Tuning an antibody against a Comamonas fimbrial protein

The target is a fimbrial protein from Comamonas thiooxydans, or possibly one domain of it. The binder is an antibody Fv.

Target sequence: MPTCKLNTPLVPVSLDSISASDLMDNGKGPWKDFSLSLACAGGDIGTSTRMFVVFSDAQNPANRSTTLSLSEDSVAKNVGIEIQRENEELVSFGPESGEVNQWMVGEFGNEPVNIKLKARYTWTSLVQEPTPGSANADATFVISYK

Starting antibody: VH: DVQLQESGPSLVKPSQTLSLTCSVTGDSFSNLDMSWIRKFPGNRLEYMGYVYNKDKLYYNPSLKSRISITRDTSKNQYYLDLNSVTTEDTATYYCANNGFKYWGQGTLVTVSA VL: DIVLTQSPATLSVTPGNSVSLSCRASQSLSRKVHWYQQKSHESPRLLIKFLSTRISGIPSRFSGSGSGTDFTLSINSVETEDFGMYFCQQSEELPFTFGGGTKLEIK

Computed backbone of the complex, before any changes:
């Protein structure tokens, strides 16, 4: 059965700066492309395995919404981060164990896997202004096979 | 560049349901929060409500028993249903994003027998 | 609901002169007051958000000010393209509400 590993231990994503004014104009920041690049091995030639992924909010592990929490040391308020899948569905955050809010990436053998994603800032309130400052967040992910 | 466009019937009979669609085109922003606003004859504007997902939804209490705002993410469309309409619901209906920078052109709906 | 009362209902001005449009709220507001322009057969156009912040592309002759219950949109040196309806809107609480509008017309 093939298994896959991330090519690097971390995937940094640098979103472009956006002013609070521009975020209020659109309600959302622009999308920034990123990907998870996985090296896969250990499968028999001509076989494949289904891969599933779940993302977890590192700051709030109970979060099941589509809005990633900013880190406690972030300065910006009323701002969050959204992640979008290639099919344009937003990622909903789930637990690191179990199947809640996981999605199927596809079938894989020994070939590399590249999971294409996008991230953006989002204004999280209709009535409270977003405030400027650092806006950092962390997510973990778990790969499972079936 | 985002464009919003309302569509639906221009004439609805009293007691029926008014159903409108807001379609989003352009390649700048997917998955927007969307509000509905209407403008009555005489220039009075009314905020009707908004939708993003199951957990981010609002209806103006004055309309709560009659209004439903939904979306279809795969079609990038947003829907307004207003039940049991009367002539008082005659208005131009707009969709607008959160931030209210982008508005549709508006669609006039007349409610008459 | 918060009631916004705009005055005057109609304001006649000669191009080149300056005007002020009034919006009075039924209760004290913070910075959560916004201003729109609407011309005939067009959608509302957001001019000023959160009291005094101009939307990108809005000329500097437009400015917003006020506090408490009294808010003002000022237009310095009115141009012929500025004629139309102007609305204030509050976002202090849901439902958001709009003023009844001021029509700016050529004198």
């Amino acid at each position: 059965m093939p298994t896959c590993k991330l090519n690097t231990p971390l995937v940094p994503v640098s979103l472009d700066s956006i002013s609070a004014s521009d975020l209020m104009d659109n309600g959302k920041g622009p999308w920034k492309d990123f990907s998870l690049s996985l090296a896969c091995a250990g499968g028999d030639i001509g076989t494949s395995t289904r891969m599933f992924v779940v993302f977890s909010d590192a700051q709030n592990p109970a979060n099941r919404s589509t809005t990633l929490s900013l880190s406690e040391d972030s300065v910006a308020k009323n701002v969050g981060i959204e992640i979008q899948r290639e099919n344009e569905e937003l990622v909903s955050f789930g637990p690191e164990s179990g199947e809640v809010n996981q999605w199927m990436v596809g079938e894989f053998g020994n070939e590399p896997v590249n999971i294409k994603l996008k991230a953006r800032y989002t204004w999280t309130s209709l009535v409270q202004e977003p405030t400027p400052g650092s806006a950092n967040a962390d997510a973990t992910f778990v790969i499972s096979y079936k | 560049d985002v464009q919003l466009q309302e569509s639906g019937p221009s004439l609805v009979k009293p007691s029926q349901t008014l159903s409108l669609t807001c379609s989003v085109t352009g390649d700048s922003f997917s998955n927007l929060d969307m509000s509905w606003i209407r403008k009555f004859p005489g220039n009075r504007l009314e905020y009707m409500g908004y939708v993003y997902n199951k957990d981010k939804l609002y209806y103006n209490p004055s309309l709560k028993s009659r209004i439903s705002i939904t979306r279809d993410t795969s079609k990038n469309q947003y829907y307004l249903d207003l039940n049991s309409v009367t002539t008082e619901d005659t208005a131009t209906y707009y969709c607008a994003n959160n931030g209210f920078k982008y508005w549709g052109q508006g669609t006039l709906v007349t409610v008459s027998a | 609901d918060i009631v916004l009362t705009q005055s005057p209902a109609t304001l006649s001005v000669t191009p080149g002169n300056s005007v002020s449009l009034s919006c009075r709220a039924s209760q004290s507001l913070s910075r959560k007051v916004h201003w729109y322009q609407q011309k005939s057969h067009e959608s509302p156009r957001l001019l000023i958000k959160f009291l005094s912040t101009r939307i990108s592309g809005i000329p500097s002759r437009f400015s917003g000010s006020g506090s408490g219950t009294d808010f003002t949109l000022s237009i310095n040196s009115v141009e012929t393209e500025d004629f139309g309806m102007y609305f204030c809107q509050q976002s202090e609480e849901l439902p958001f509400t709009f003023g009844g509008g001021t029509k700016l017309e050529i004198k």

The site combines a helical stretch (S21 to N26), the loop after it, strand residues such as Q84, R120 and W123, and a loop running from T124 to E129. Antibody residues carry H: for the heavy chain or L: for the light chain, and target residues have no prefix. Numbering runs sequentially along each chain and follows no antibody scheme.

Each mutant is built on the best design so far, the working design, and compared with it. All structures and changes in binding come from computation, with nothing measured.

1. What does L:K49H do in the light-chain framework? Predicted affinity falls sharply. The original lysine forms a salt bridge with D25, lies against S21 and hydrogen-bonds to its side chain and backbone. Histidine is shorter and mostly uncharged, so it probably cannot keep this hold on the helix. The mutant has no reliable modelled position on the target.

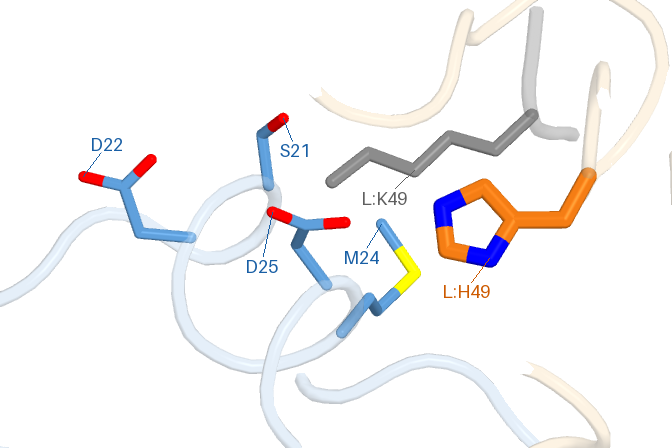
L:K49H near S21, M24 and D25, with the old side chain gray, the new one orange and target residues blue. These views use one predicted model apiece and draw its polar contacts as dashes; a bond that most other predictions lack is treated as absent in the text.

2. How does H:N98D fare in CDR-H3? It ranks far worse. The asparagine rests against L126, whereas the mutant finds no convincing placement. Aspartate is nearly the same shape, which points to its charge: a carboxylate may be costly beside a leucine and near the acidic D25.

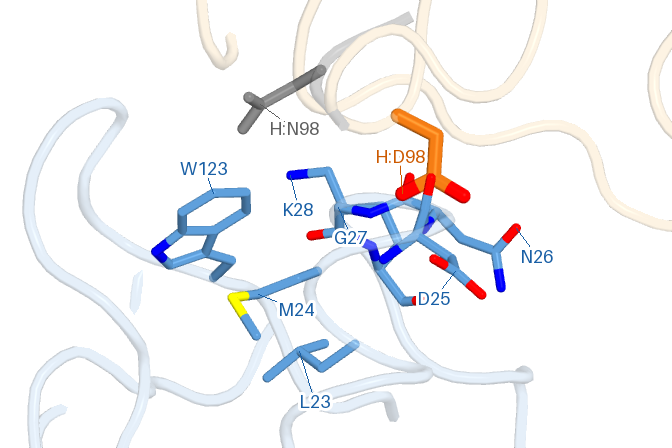
H:N98D laid onto the earlier pose, with target residues L23 to K28 and W123.

3. What happens with H:N31W and L:S91Y together? The pair scores far below the working design, and its pose is uncertain. H:N31 hydrogen-bonds to Q84 and the E88 backbone, touches L90, and bonds to R120 through its own backbone. Tryptophan would struggle to fit that polar network. However, L:S91 only grazes L126 and V127, and a tyrosine might crowd them, so either mutation could be responsible.

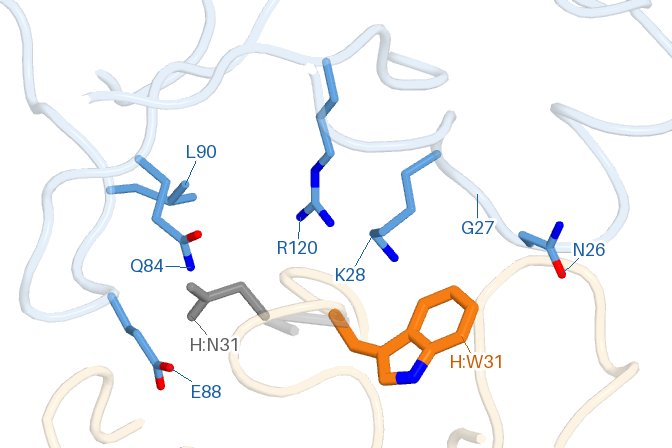
H:N31W among K28, Q84, E88, L90 and R120.

4. And H:Y52W with H:N97R? Predicted binding is greatly reduced. H:Y52 has no consistent contact at this stage, but H:N97 hydrogen-bonds to the backbone of D25 and N26. Such bonds depend on exact reach, which arginine may overshoot. With no dependable pose, the tryptophan's share is unknown.

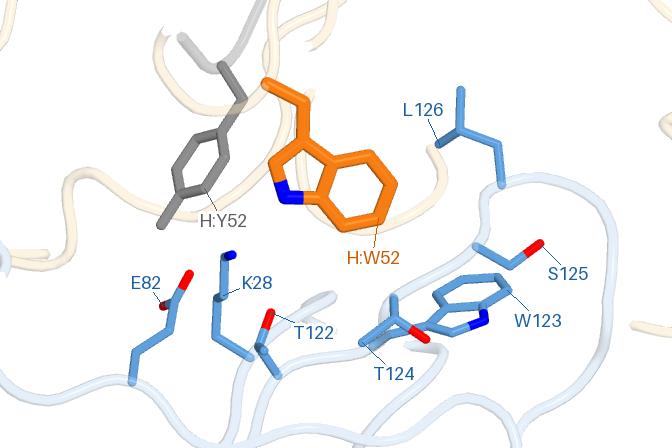
H:Y52W overlaid on the earlier pose, near K28, E82 and W123.

5. Where do H:N97D and H:G99M leave the design? It underperforms badly in silico, and the complex cannot be modelled with confidence. Aspartate lacks the amide that lets H:N97 donate hydrogen bonds to the target backbone. Methionine adds bulk where glycine just brushes M24, D25 and W123. Both are plausible costs.

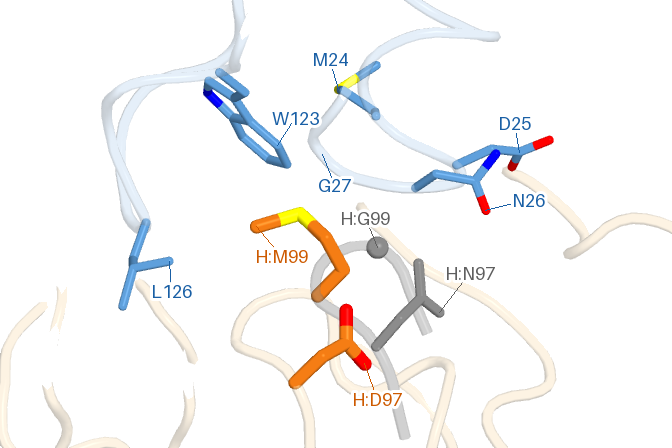
H:G99M and H:N97D beside M24, D25, N26 and W123.

6. What comes of pairing H:Y102L with L:I55K? The mutant ranks far worse. H:Y102 hydrogen-bonds to N26, which a leucine side chain cannot do. L:I55 makes only glancing contact with D25, and although lysine could in principle pair with that acid, no trustworthy pose emerges to show it.

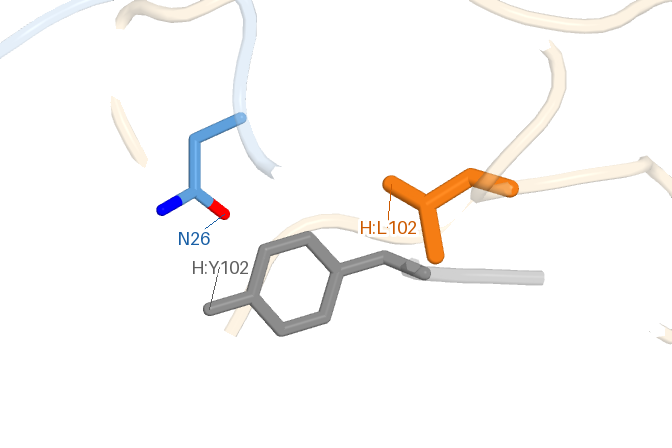
H:Y102L next to N26.

7. How about H:S28K plus H:F100W? Predicted affinity falls steeply, leaving the binding mode unresolved. The original residues sit at the margins, H:S28 by W31 and H:F100 by D25. Such faint contacts do not explain the result.

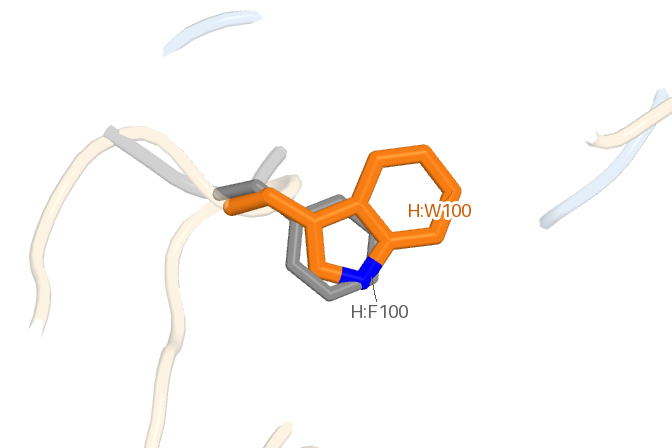
H:F100W placed on the earlier pose, with no target residue close enough to draw.

8. What is the effect of H:N97Y with H:N98L? This mutant scores far below the working design and has no settled pose. Leucine seems a reasonable neighbor for L126, but tyrosine replaces the small amide that bonds to the D25 and N26 backbone. H:N97 is a recurring suspect, though these mutants always change something else too.

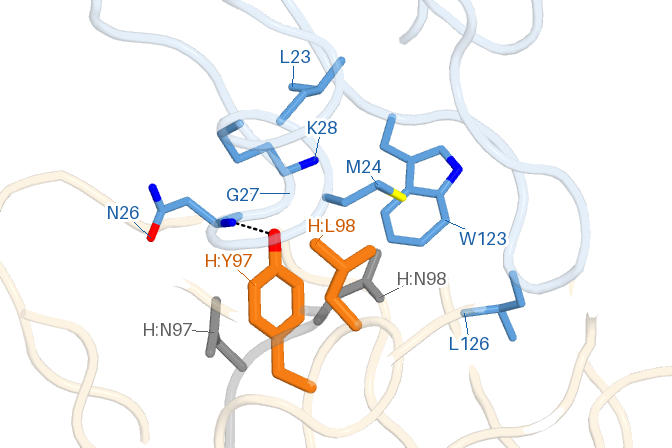
H:N98L and H:N97Y among M24, N26, K28, W123 and L126.

9. What about H:Y52N and H:K101R? Predicted binding is much reduced. H:K101 lies against D25, and arginine keeps its charge with a broader tip. Asparagine removes a ring that has no steady partner yet. The mutant's placement is unreliable, and the old contacts offer no clear cause.

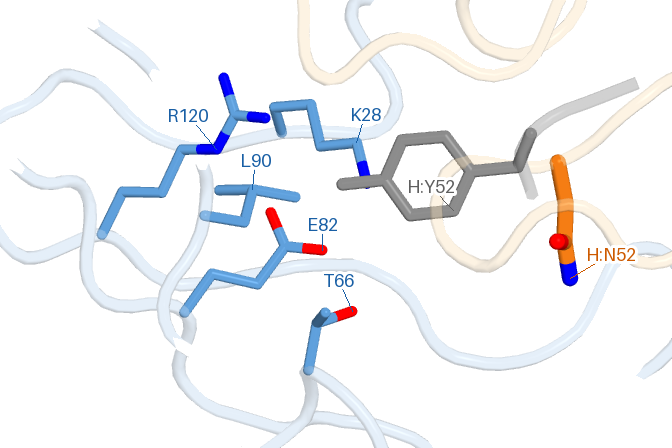
H:Y52N superposed on the earlier pose, near K28, T66 and E82.

10. How do H:S30T and H:N98I perform together? They outperform the working design in silico, and both are carried forward. Threonine keeps serine's hydrogen bonds to W31 and Q84, along with the backbone bond to R120. Isoleucine meets L126 as asparagine did, but with a nonpolar surface that may suit it better. Elsewhere, H:F29 gains contact with G29 and P30, and H:K101 forms a salt bridge with D25. Neither mutation can claim the gain alone.

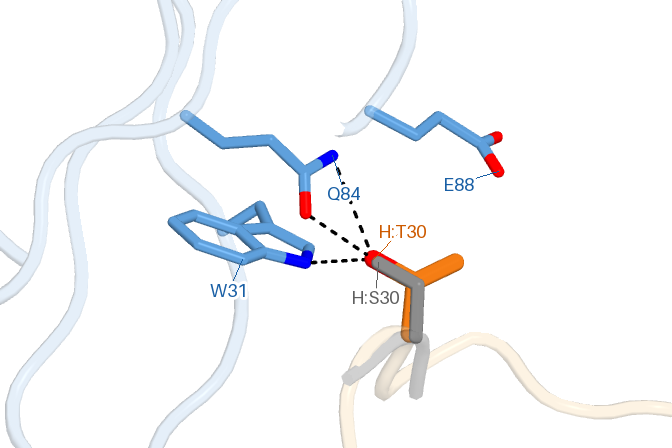
H:S30T with W31, Q84 and E88.

11. What follows from adding H:N53S and H:F100L? The design ranks far worse. Serine hydrogen-bonds to T66, which asparagine only skimmed, and H:K54 also reaches T66. But H:F29 and H:Y52 lose their contacts with K28, including a hydrogen bond that H:Y52 makes in the working design. That tyrosine moves to W123 and L126. Neither residue at H:100 touches the target consistently, so any effect there is probably indirect, perhaps through the shape of CDR-H3.

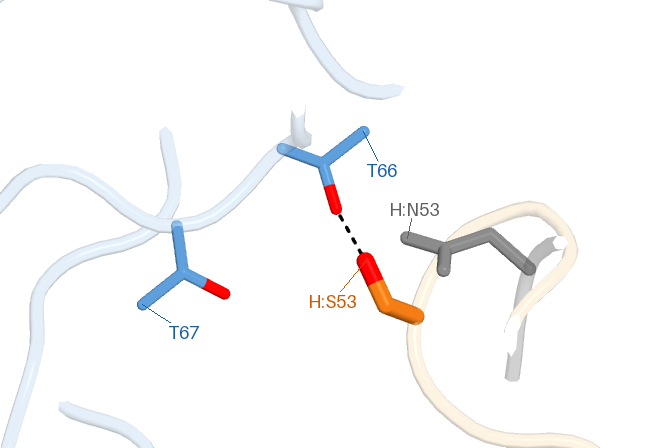
H:N53S near T66 and T67, with the old binder laid onto the new pose.

12. And if H:N53S is paired with H:I98K? Predicted affinity rises, and this becomes the working design. Lysine keeps the L126 contact, adds one with W123, and hydrogen-bonds to the backbone of W123 and S125. Its hydrocarbon stem and amine tip seem well matched to nonpolar side chains bordered by backbone carbonyls. H:K56 also bonds to T67 and L:L94 meets V127, while H:F29 leaves P30. The serine has no lasting contact, so lysine is the likelier contributor, though it is not tested alone. Serine's presence here also casts suspicion on H:F100L in the previous mutant.

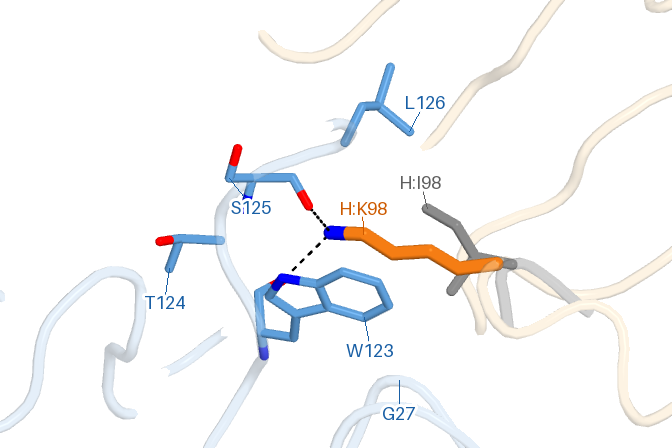
H:I98K alongside W123, T124, S125 and L126.

13. What does L:F50L change in CDR-L2? Predicted binding is improved, and the mutation stays. Leucine sits against M24 and E129, just as phenylalanine did. The salt bridge to E129 passes from L:R31 to L:K32, H:N97 gains a hydrogen bond to the N26 backbone, and H:Y52 stops packing against E82. The smaller side chain may let its neighbors settle more comfortably.

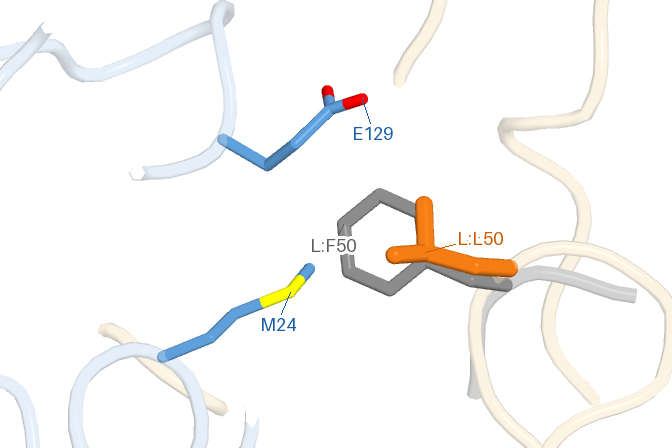
L:F50L with M24 and E129.

14. How does L:S91T compare in CDR-L3? Predicted binding is essentially unchanged, so the working design keeps serine. Both residues make only slight contact with V127. The salt bridge between L:K32 and E129 disappears, with no clear effect on the ranking.

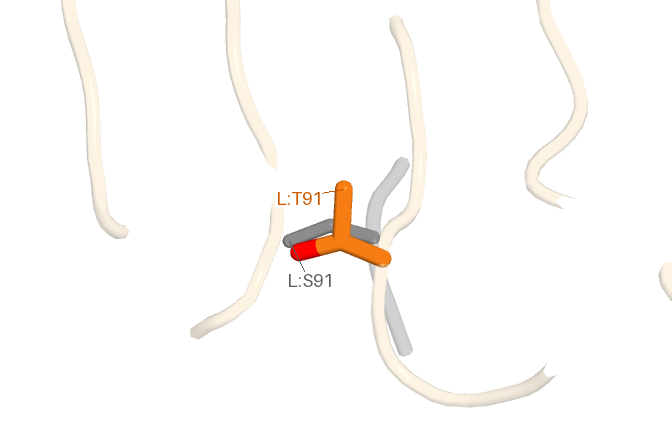
L:S91T, with no target residue near enough to show.

The best design overall is mutant 13, which carries H:S30T, H:N53S, H:N98K and L:F50L. It ranks far better than the starting antibody, and its interface is predicted with confidence.

Final antibody: VH: DVQLQESGPSLVKPSQTLSLTCSVTGDSFTNLDMSWIRKFPGNRLEYMGYVYSKDKLYYNPSLKSRISITRDTSKNQYYLDLNSVTTEDTATYYCANKGFKYWGQGTLVTVSA VL: DIVLTQSPATLSVTPGNSVSLSCRASQSLSRKVHWYQQKSHESPRLLIKLLSTRISGIPSRFSGSGSGTDFTLSINSVETEDFGMYFCQQSEELPFTFGGGTKLEIK

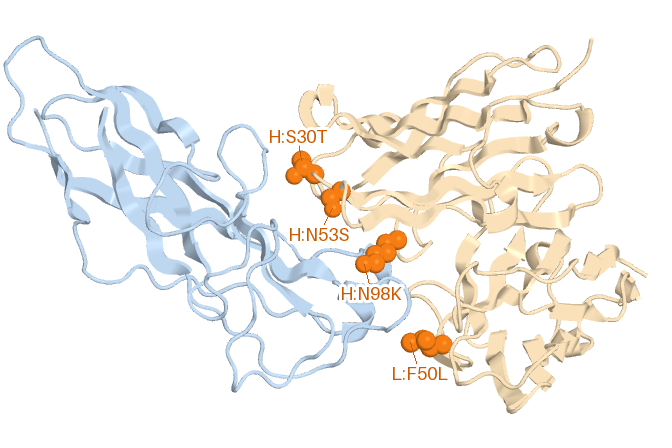
The final complex, with the target pale blue, the binder pale orange and the side chains that differ from the start as orange spheres.

So what does this target want? At the helix, the predictions favor lysine at L:49 for S21 and D25, supported by the amide of H:N97, the lysine of H:K101 and the hydroxyl of H:Y102. Small polar residues at H:30 and H:31 serve Q84 and R120, while H:F29, H:D33 and H:Y52 surround K28.

Around L126 and V127, the favored surface is largely nonpolar, supplied by H:Y50, L:L94 and L:F96. Lysine at H:98 adds both packing and bonds to the target backbone. Leucine is preferred to phenylalanine at L:50, with L:K32 pairing with E129.

The predictions argue against histidine at L:49 and aspartate at H:98. Replacing H:N97 or H:F100 also looks risky, as does adding bulk at H:31 or H:99, though those warnings rest on paired mutations.